A glutamate near the end of a helix stands out on the target, an anti-sigma factor antagonist, because the CDR2 loop of the starting nanobody gathers around it. All structures and binding outcomes here are computer predictions, not measurements.

Target sequence: MPRDATGTGDTGRDPGPRLTAGVRWRGGTAVVTVTGELDRDTEVLLHTVLTGVLERRPERVVVDCARLTFCDSTGLNLLLATRLEATGAGSRLELAALRPPVDRVFDVTGVVKLFTVHAELPAELAEGESP

Starting nanobody: ELQLVESGGGLVQAGGSLTVSCAASGFTISKSTVGWSRQAPGKERELVAAITRFGTTRYADTVKGRFTISRDNAKNTLYLQMNSLKPEDTAMYYCAKMEFEEDYLIIYWGQGTQVTVSG

Predicted starting complex, target first:
């Protein structure tokens, strides 16, 4: 992405955190695009984003992982906790486009079996269109 | 224009408490997702506490149970109450406003307020 995740303003800019996220709505589905590394130092940002999305009571949330480059046990635990939070909110949390090496973390831990995981983001949810 | 002005930092002994504040203008805190980040020398900036527009709070594990984020909507001000402070909490503390655009997140920062924990 050519643009830094941090915005502009009078107060100053930071080059951006190691993880950022975007949110797009397609009907009752929220697509959360994650870019970068998910670990202890970045999980609060993603958890805050997902919390805000779930508060709008979507039918489902799909986390697009195509640009997720790292995920450790803190990241896995965040996603598992969010899955439970989604169920409690009447929603469901799905993953899409897990890439190496992140996909291996999910496979070897067995966590992949707890999620609906799409090999690629479903075409009806693809970026480039906005509501 | 959008401004975030932090204050209340200072020197405090380990085990002590301190509250930092962020006066916001140009937007309404109660309608935004806002939070506190910190950056120690030589370290990455990390978001340690956030509150969504609906009032749900999130904390980094390193501060959970010791820090409390809150807001005063009438004063359009965000707070971070920091208790049981440790030397590793020494950092510049920044108020943050998170704004979601298509396919990316924009974060606005203030100038920061220094918190130094001695002992």
């Amino acid at each position: 992405m050519p643009r830094d995740a941090t915005g502009t303003g009078d107060t100053g800019r930071d080059p951006g955190p190691r993880l950022t996220a975007g949110v797009r709505w397609r009907g009752g589905t929220a697509v959360v695009t994650v870019t970068g590394e998910l670990d202890r130092d970045t999980e609060v940002l993603l958890h805050t984003v997902l919390t805000g999305v779930l508060e709008r009571r979507p039918e489902r949330v799909v986390v697009d992982c195509a640009r997720l480059t790292f995920c450790d046990s803190t990241g896995l635990n965040l996603l598992l906790a969010t899955r439970l939070e989604a169920t409690g909110a009447g929603s469901r949390l799905e993953l899409a486009a897990l890439r190496p090496p992140v996909d291996r973390v999910f496979d070897v831990t067995g966590v992949v079996k707890l999620f609906t995981v799409h090999a690629e983001l479903p075409a009806e949810l693809a970026e480039g269109e906005s509501p | 224009e959008l401004q975030l002005v932090e204050s209340g930092g200072g020197l405090v002994q380990a085990g002590g408490s301190l509250t930092v504040s962020c006066a916001a203008s140009g937007f309404t805190i109660s309608k935004s997702t806002v939070g506190w980040s910190r950056q120690a020398p030589g370290k990455e900036r990390e978001l340690v506490a956030a509150i969504t527009r609906f009032g749900t709070t999130r904390y980094a594990d390193t501060v959970k149970g010791r820090f409390t984020i809150s807001r005063d909507n009438a004063k359009n001000t965000l707070y971070l109450q920091m208790n049981s402070l440790k030397p590793e909490d020494t950092a510049m503390y920044y108020c943050a406003k998170m704004e979601f655009e298509e396919d990316y997140l924009i974060i606005y920062w203030g100038q920061g307020t220094q918190v130094t924990v001695s002992g």

Numbering runs sequentially along each chain and follows no antibody scheme. The glutamate is target E55, met by binder T52, F54 and T56. Along the same helix, binder L47 rests against target V44 and L45, while binder A50 and M98 touch target T48. CDR3 also reaches the target strand containing A21 and V23. Each mutation goes into the best design so far, initially this starting nanobody.

Problem: What happens to binding in the R58G design?

Solution: It is predicted to fall sharply. In CDR2, R58 lies against target H47 and T51, hydrogen-bonds to T51 and forms a salt bridge with target E85. Glycine has no side chain to do any of this, which probably explains why no reliable binding arrangement emerges.

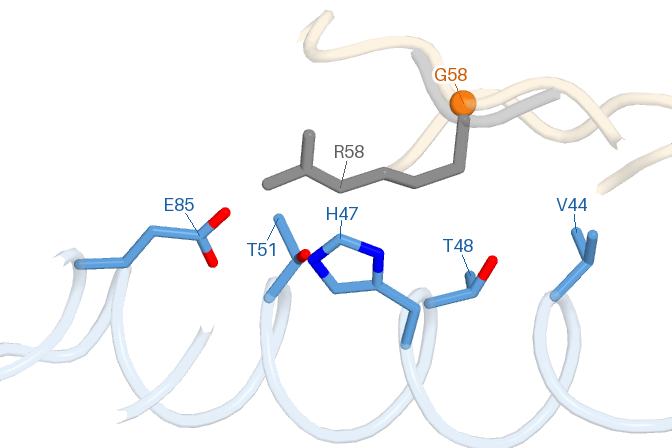
R58G is overlaid on the earlier pose, with the old side chain gray, the new residue orange and target residues including H47, T51 and E85 blue. Only one of the repeated predictions is pictured each time, with dashes for its possible hydrogen bonds; the text follows the consensus of the predictions, so the two can differ.

Problem: What is the verdict on D103R: tighter, looser or the same binding?

Solution: Much looser, by prediction. D103 in CDR3 forms a salt bridge with target R24, though it also sits near the like-charged target E127. The mutant cannot be placed with confidence, perhaps because arginine turns the attraction to R24 into repulsion.

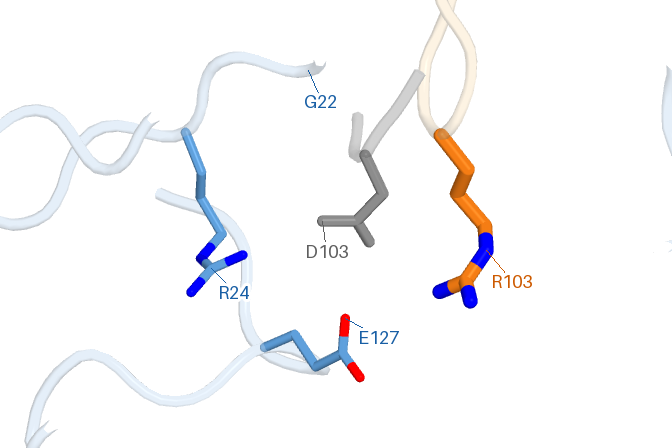
D103R is overlaid on the earlier pose beside target G22, R24 and E127.

Problem: What is the effect of R58K on binding?

Solution: Negative, as modelled. Lysine keeps the salt bridge to target E85 and still touches target H47 and T51, but its hydrogen bond goes to H47 instead of T51. Positive charge seems to do only part of the job, with arginine's reach and broad hydrogen-bonding tip supplying the rest.

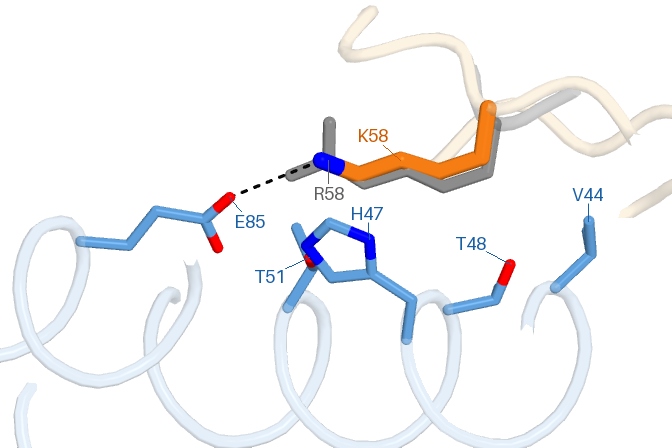
R58K is shown with target H47, T51 and E85.

Problem: If Y108F goes into the binder, is the complex more or less stable?

Solution: About equally stable, in the prediction. Y108 in CDR3 has no consistent partner, while phenylalanine, which lacks the hydroxyl, touches target A5 in a shifted pose. This loop contact brings no evident benefit, and the mutation is not kept.

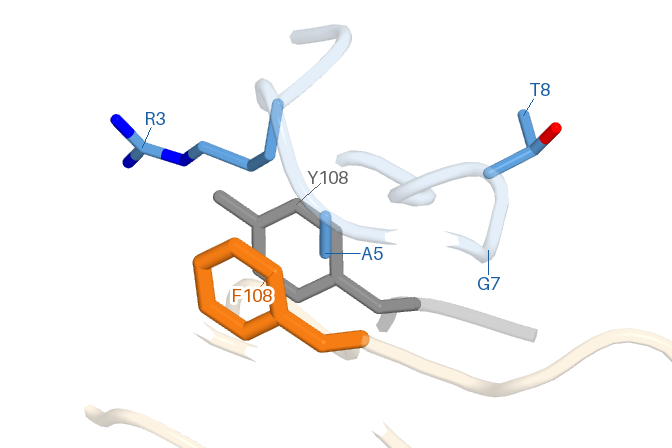
Y108F is shown with target R3, A5, G7 and T8.

Problem: What happens to binding with D103K?

Solution: It is expected to drop steeply. Lysine removes the acid that pairs with target R24, and no dependable pose results. Since arginine behaves the same way, the positive charge is a likelier cause than the shape of either side chain.

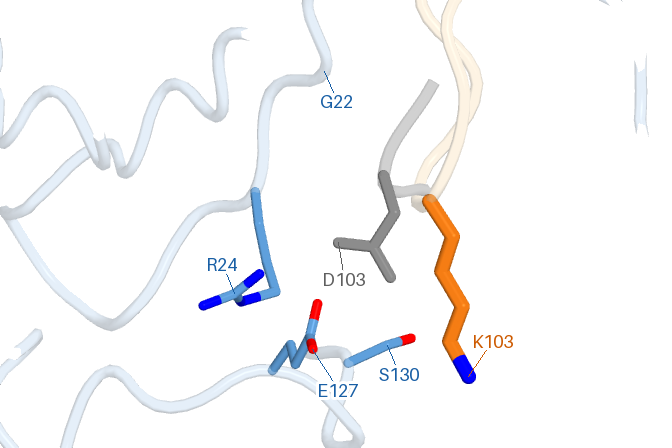
D103K is overlaid on the earlier pose near target R24 and E127.

Problem: Does Y104K make binding tighter, looser or the same?

Solution: Far looser, as computed. Y104 in CDR3 only grazes target A21 and G22, yet the lysine design has no trustworthy placement. Such light contacts do not explain the loss, although the aromatic ring might help shape the loop.

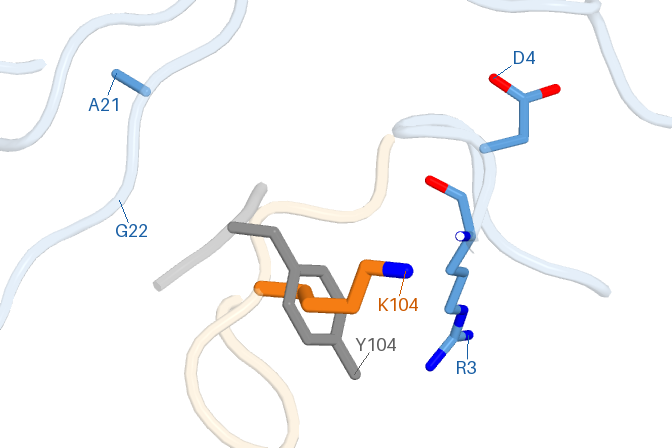
Y104K is overlaid on the earlier pose near target R3, A21 and G22.

Problem: In brief, what is the effect of F54W on binding?

Solution: Strongly negative, by prediction. F54 in CDR2 leans on target E55, and with tryptophan the binder's position becomes uncertain. The larger double ring may be too bulky for this spot beside the helix.

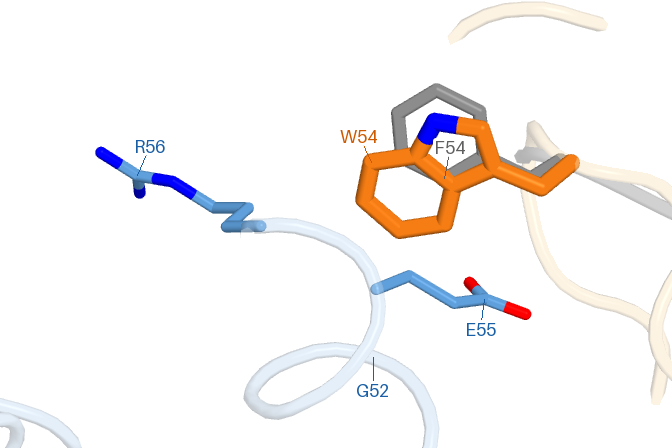
F54W is overlaid on the earlier pose beside target G52, E55 and R56.

Problem: With F100R in the binder, is the complex more or less stable?

Solution: Much less stable, as modelled. F100 in CDR3 sits against target V23 and V49, a hydrophobic patch spanning strand and helix. Arginine yields no convincing pose, plausibly because a charge is costly to bury against valines.

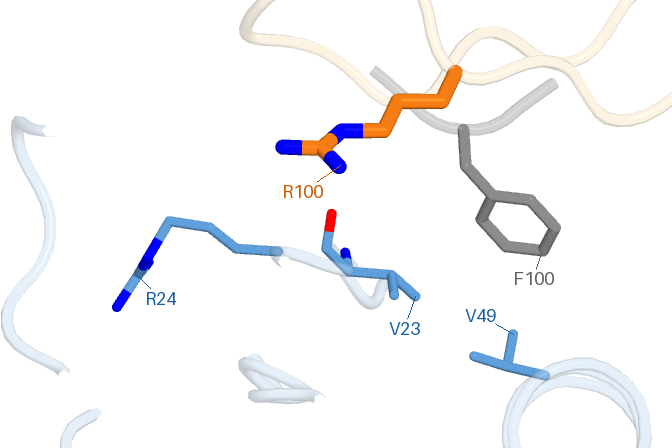
F100R is overlaid on the earlier pose with target V23, R24 and V49.

Problem: What happens to binding in the E102I design?

Solution: It is predicted to rise, making this the best design so far. E102 in CDR3 has no lasting target contact, whereas I102 forms a backbone hydrogen bond with the backbone of target V23. The pose shifts, and binder F100 gains its own backbone bond to V23, binder E101 forms a salt bridge with target R56, and binder L105 reaches target T20. Isoleucine favors extended backbones, so it may help CDR3 line up along the target strand.

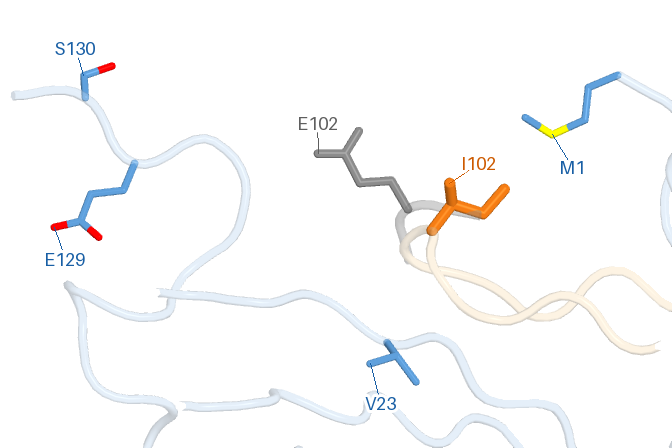
E102I is shown with target M1, V23, E129 and S130.

Problem: With E102I carried forward, what is the verdict on Y104R: tighter, looser or the same?

Solution: Much looser, in the prediction. Binder Y104 now rests against target M1, and replacing it with arginine leaves the complex without a reliable arrangement. As with lysine, a flexible, charged chain seems a poor substitute for the ring.

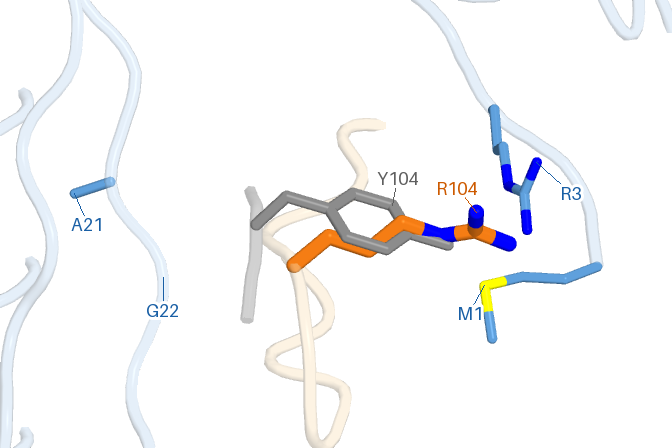
Y104R is overlaid on the earlier pose near target M1, R3, A21 and G22.

Problem: What is the effect of Y104Q on binding, briefly?

Solution: Strongly negative, as computed. The ring that touches target M1 is again removed, and again no clear pose emerges. Glutamine is neutral, so added charge cannot account for all three results at this position. Loss of the tyrosine itself is the likelier cause.

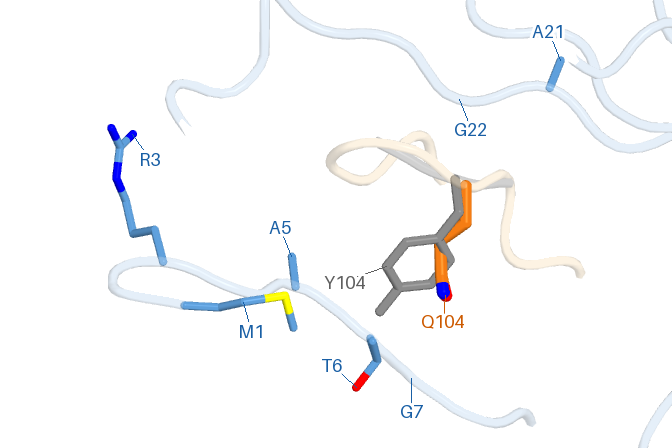
Y104Q is shown with target M1, R3, A21 and G22.

Problem: If F100T goes in, is the complex more or less stable?

Solution: Far less stable, by prediction. Binder F100 now both hydrogen-bonds to the backbone of target V23 and covers target V23 and V49. Threonine could in principle keep the backbone bond, but the design cannot be positioned reliably, suggesting that the large hydrophobic side chain matters.

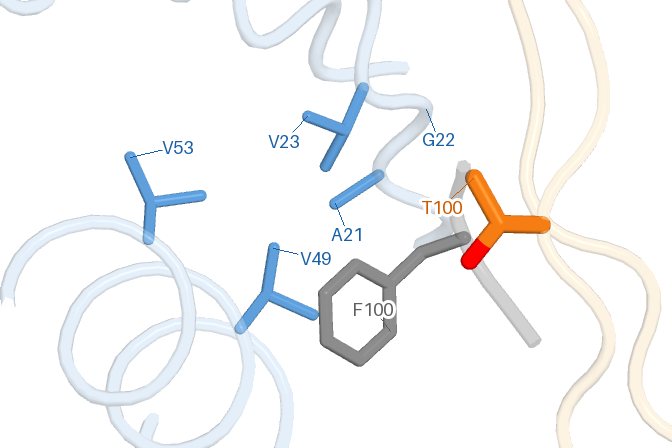
F100T is shown with target V23, V49 and V53.

Problem: What happens to binding with D103E?

Solution: It is expected to go up, and D103E joins E102I in the best design so far. Going in, binder D103 no longer bridges to target R24 but remains near the like-charged target E127. Glutamate lies against R24 and makes a backbone-to-backbone hydrogen bond with target V23. Its extra methylene may improve the fit along the strand while preserving the negative charge.

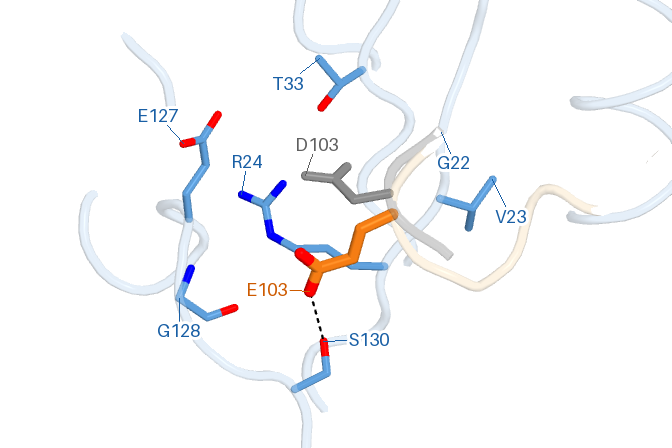
D103E is shown with target V23, R24 and E127.

Problem: Is binding tighter, looser or the same with L105V?

Solution: Much looser, as modelled. L105 in CDR3 nestles against target T20 and L45 while its backbone pairs with that of target A21. The valine design finds no dependable placement. Valine is also hydrophobic, but it is shorter and probably cannot span the same space.

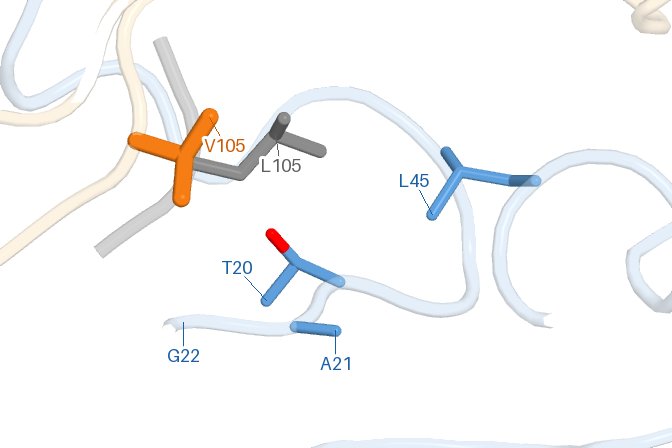
L105V is overlaid on the earlier pose with target T20, A21 and L45.

Problem: In short, what does R58H do to binding?

Solution: The predicted effect is strongly negative. Histidine keeps the contact with target H47 and the hydrogen bond to target T51, and it adds contact with target T48, but the salt bridge to target E85 is gone. In the shifted pose, binder F100 touches target G52 and loses its backbone bond to V23, while binder E103 nears target E127. A shorter, mostly neutral side chain apparently cannot anchor CDR2 as arginine does.

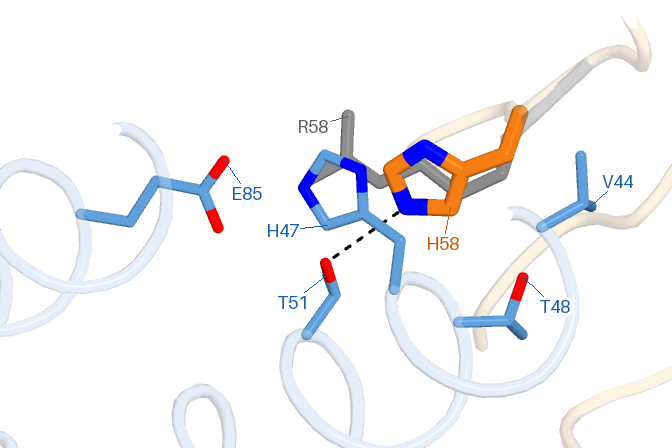
R58H is shown with target H47, T48, T51 and E85.

Problem: If F54L goes into the binder, is the complex more or less stable?

Solution: More stable, as computed, so F54L is carried forward with E102I and D103E. Leucine keeps phenylalanine's contact with target E55 and adds a backbone hydrogen bond to it, although binder E103 moves near the like-charged target E127. Together with the tryptophan result, this suggests that less bulk lets CDR2 settle against the helix.

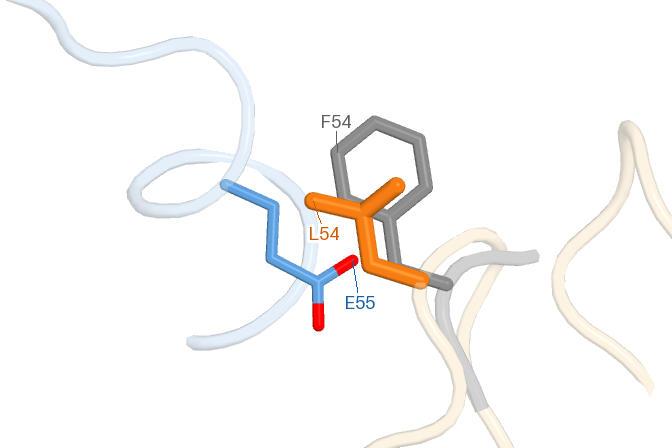
F54L is shown with target E55.

Problem: What happens to binding when L105V goes into the design that carries F54L?

Solution: It is predicted to fall a long way. Valine touches target A21 and V49, giving up leucine's contacts with target T20 and L45 and its backbone bond to A21. The pose shifts, with binder M98 meeting target L45 and binder F100 losing its backbone bond to target V23. Leucine's length appears to keep CDR3 aligned with the strand.

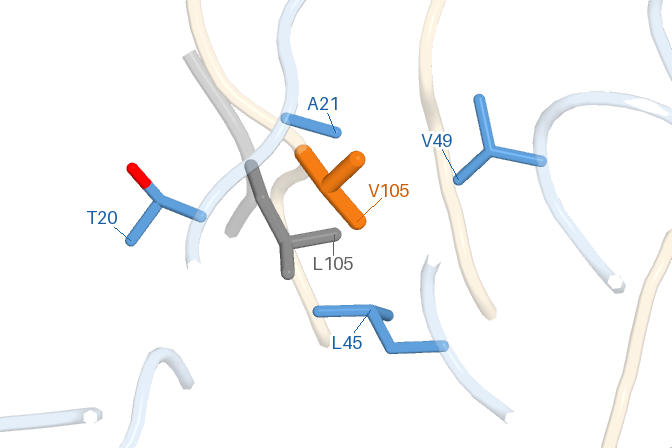
L105V is shown with target T20, A21, L45 and V49.

Problem: What is the verdict on E101T: tighter, looser or the same binding?

Solution: Far looser, by prediction. E101 in CDR3 lies against target R56 and forms a salt bridge with it, and threonine trades both for a backbone bond to target V23. As the pose shifts, binder F100 loses its own bond to V23 and binder L105 leaves target T20. The charge pair probably helps hold the loop in register.

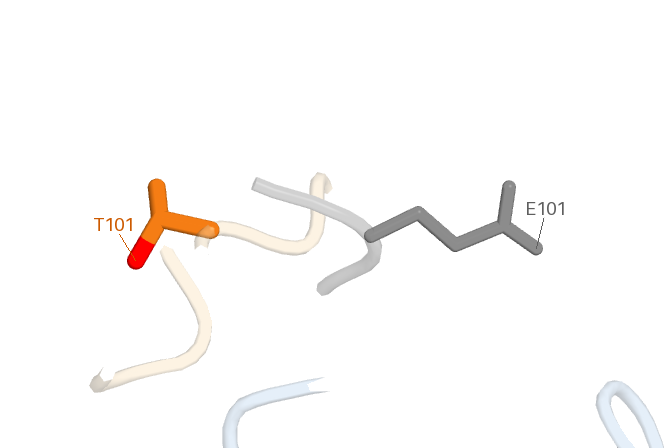
E101T is shown with the old binder overlaid on the new pose and no target residue near enough to draw.

The best design overall is E102I/D103E/F54L. It is predicted to bind far better than the starting nanobody, with moderate confidence in the modelled interface.

Final sequence: ELQLVESGGGLVQAGGSLTVSCAASGFTISKSTVGWSRQAPGKERELVAAITRLGTTRYADTVKGRFTISRDNAKNTLYLQMNSLKPEDTAMYYCAKMEFEIEYLIIYWGQGTQVTVSG

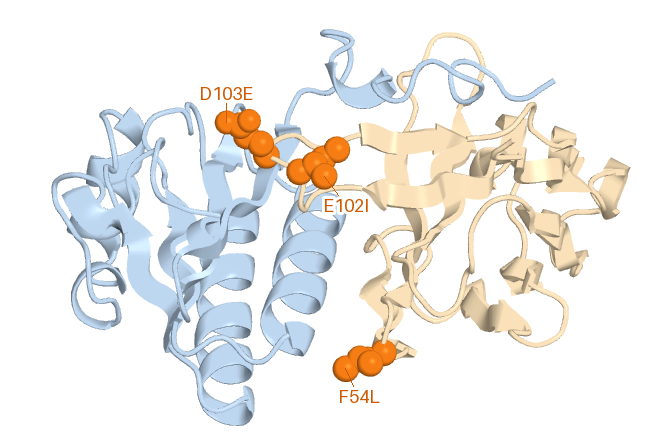
The whole final complex shows the target in pale blue, the binder in pale orange and the E102I/D103E/F54L side chains as orange spheres.

The predictions favor a binder that grips the target's helix with CDR2 and pairs CDR3 with the neighboring strand. On the helix side, they favor arginine at binder position 58, reaching target H47, T51 and E85, and leucine over an aromatic ring at 54, beside target E55. Binder T52 and T56 also hydrogen-bond to E55, though no mutation tests them.

In CDR3, they favor phenylalanine at 100 against target V23 and V49, glutamate at 101 opposite target R56, and leucine at 105 against target T20 and L45, with backbone bonds to target V23 and A21. Isoleucine at 102, glutamate at 103 and tyrosine at 104 are also preferred. None of those three keeps a steady favorable contact in the final model, so they may act through the shape of the loop.

The changes to avoid, by these predictions, are positive charge at binder position 103, extra bulk at 54, charged or polar replacements for the rings at 100 and 104, a shorter side chain at 105, and loss of the salt bridges made by 58 and 101.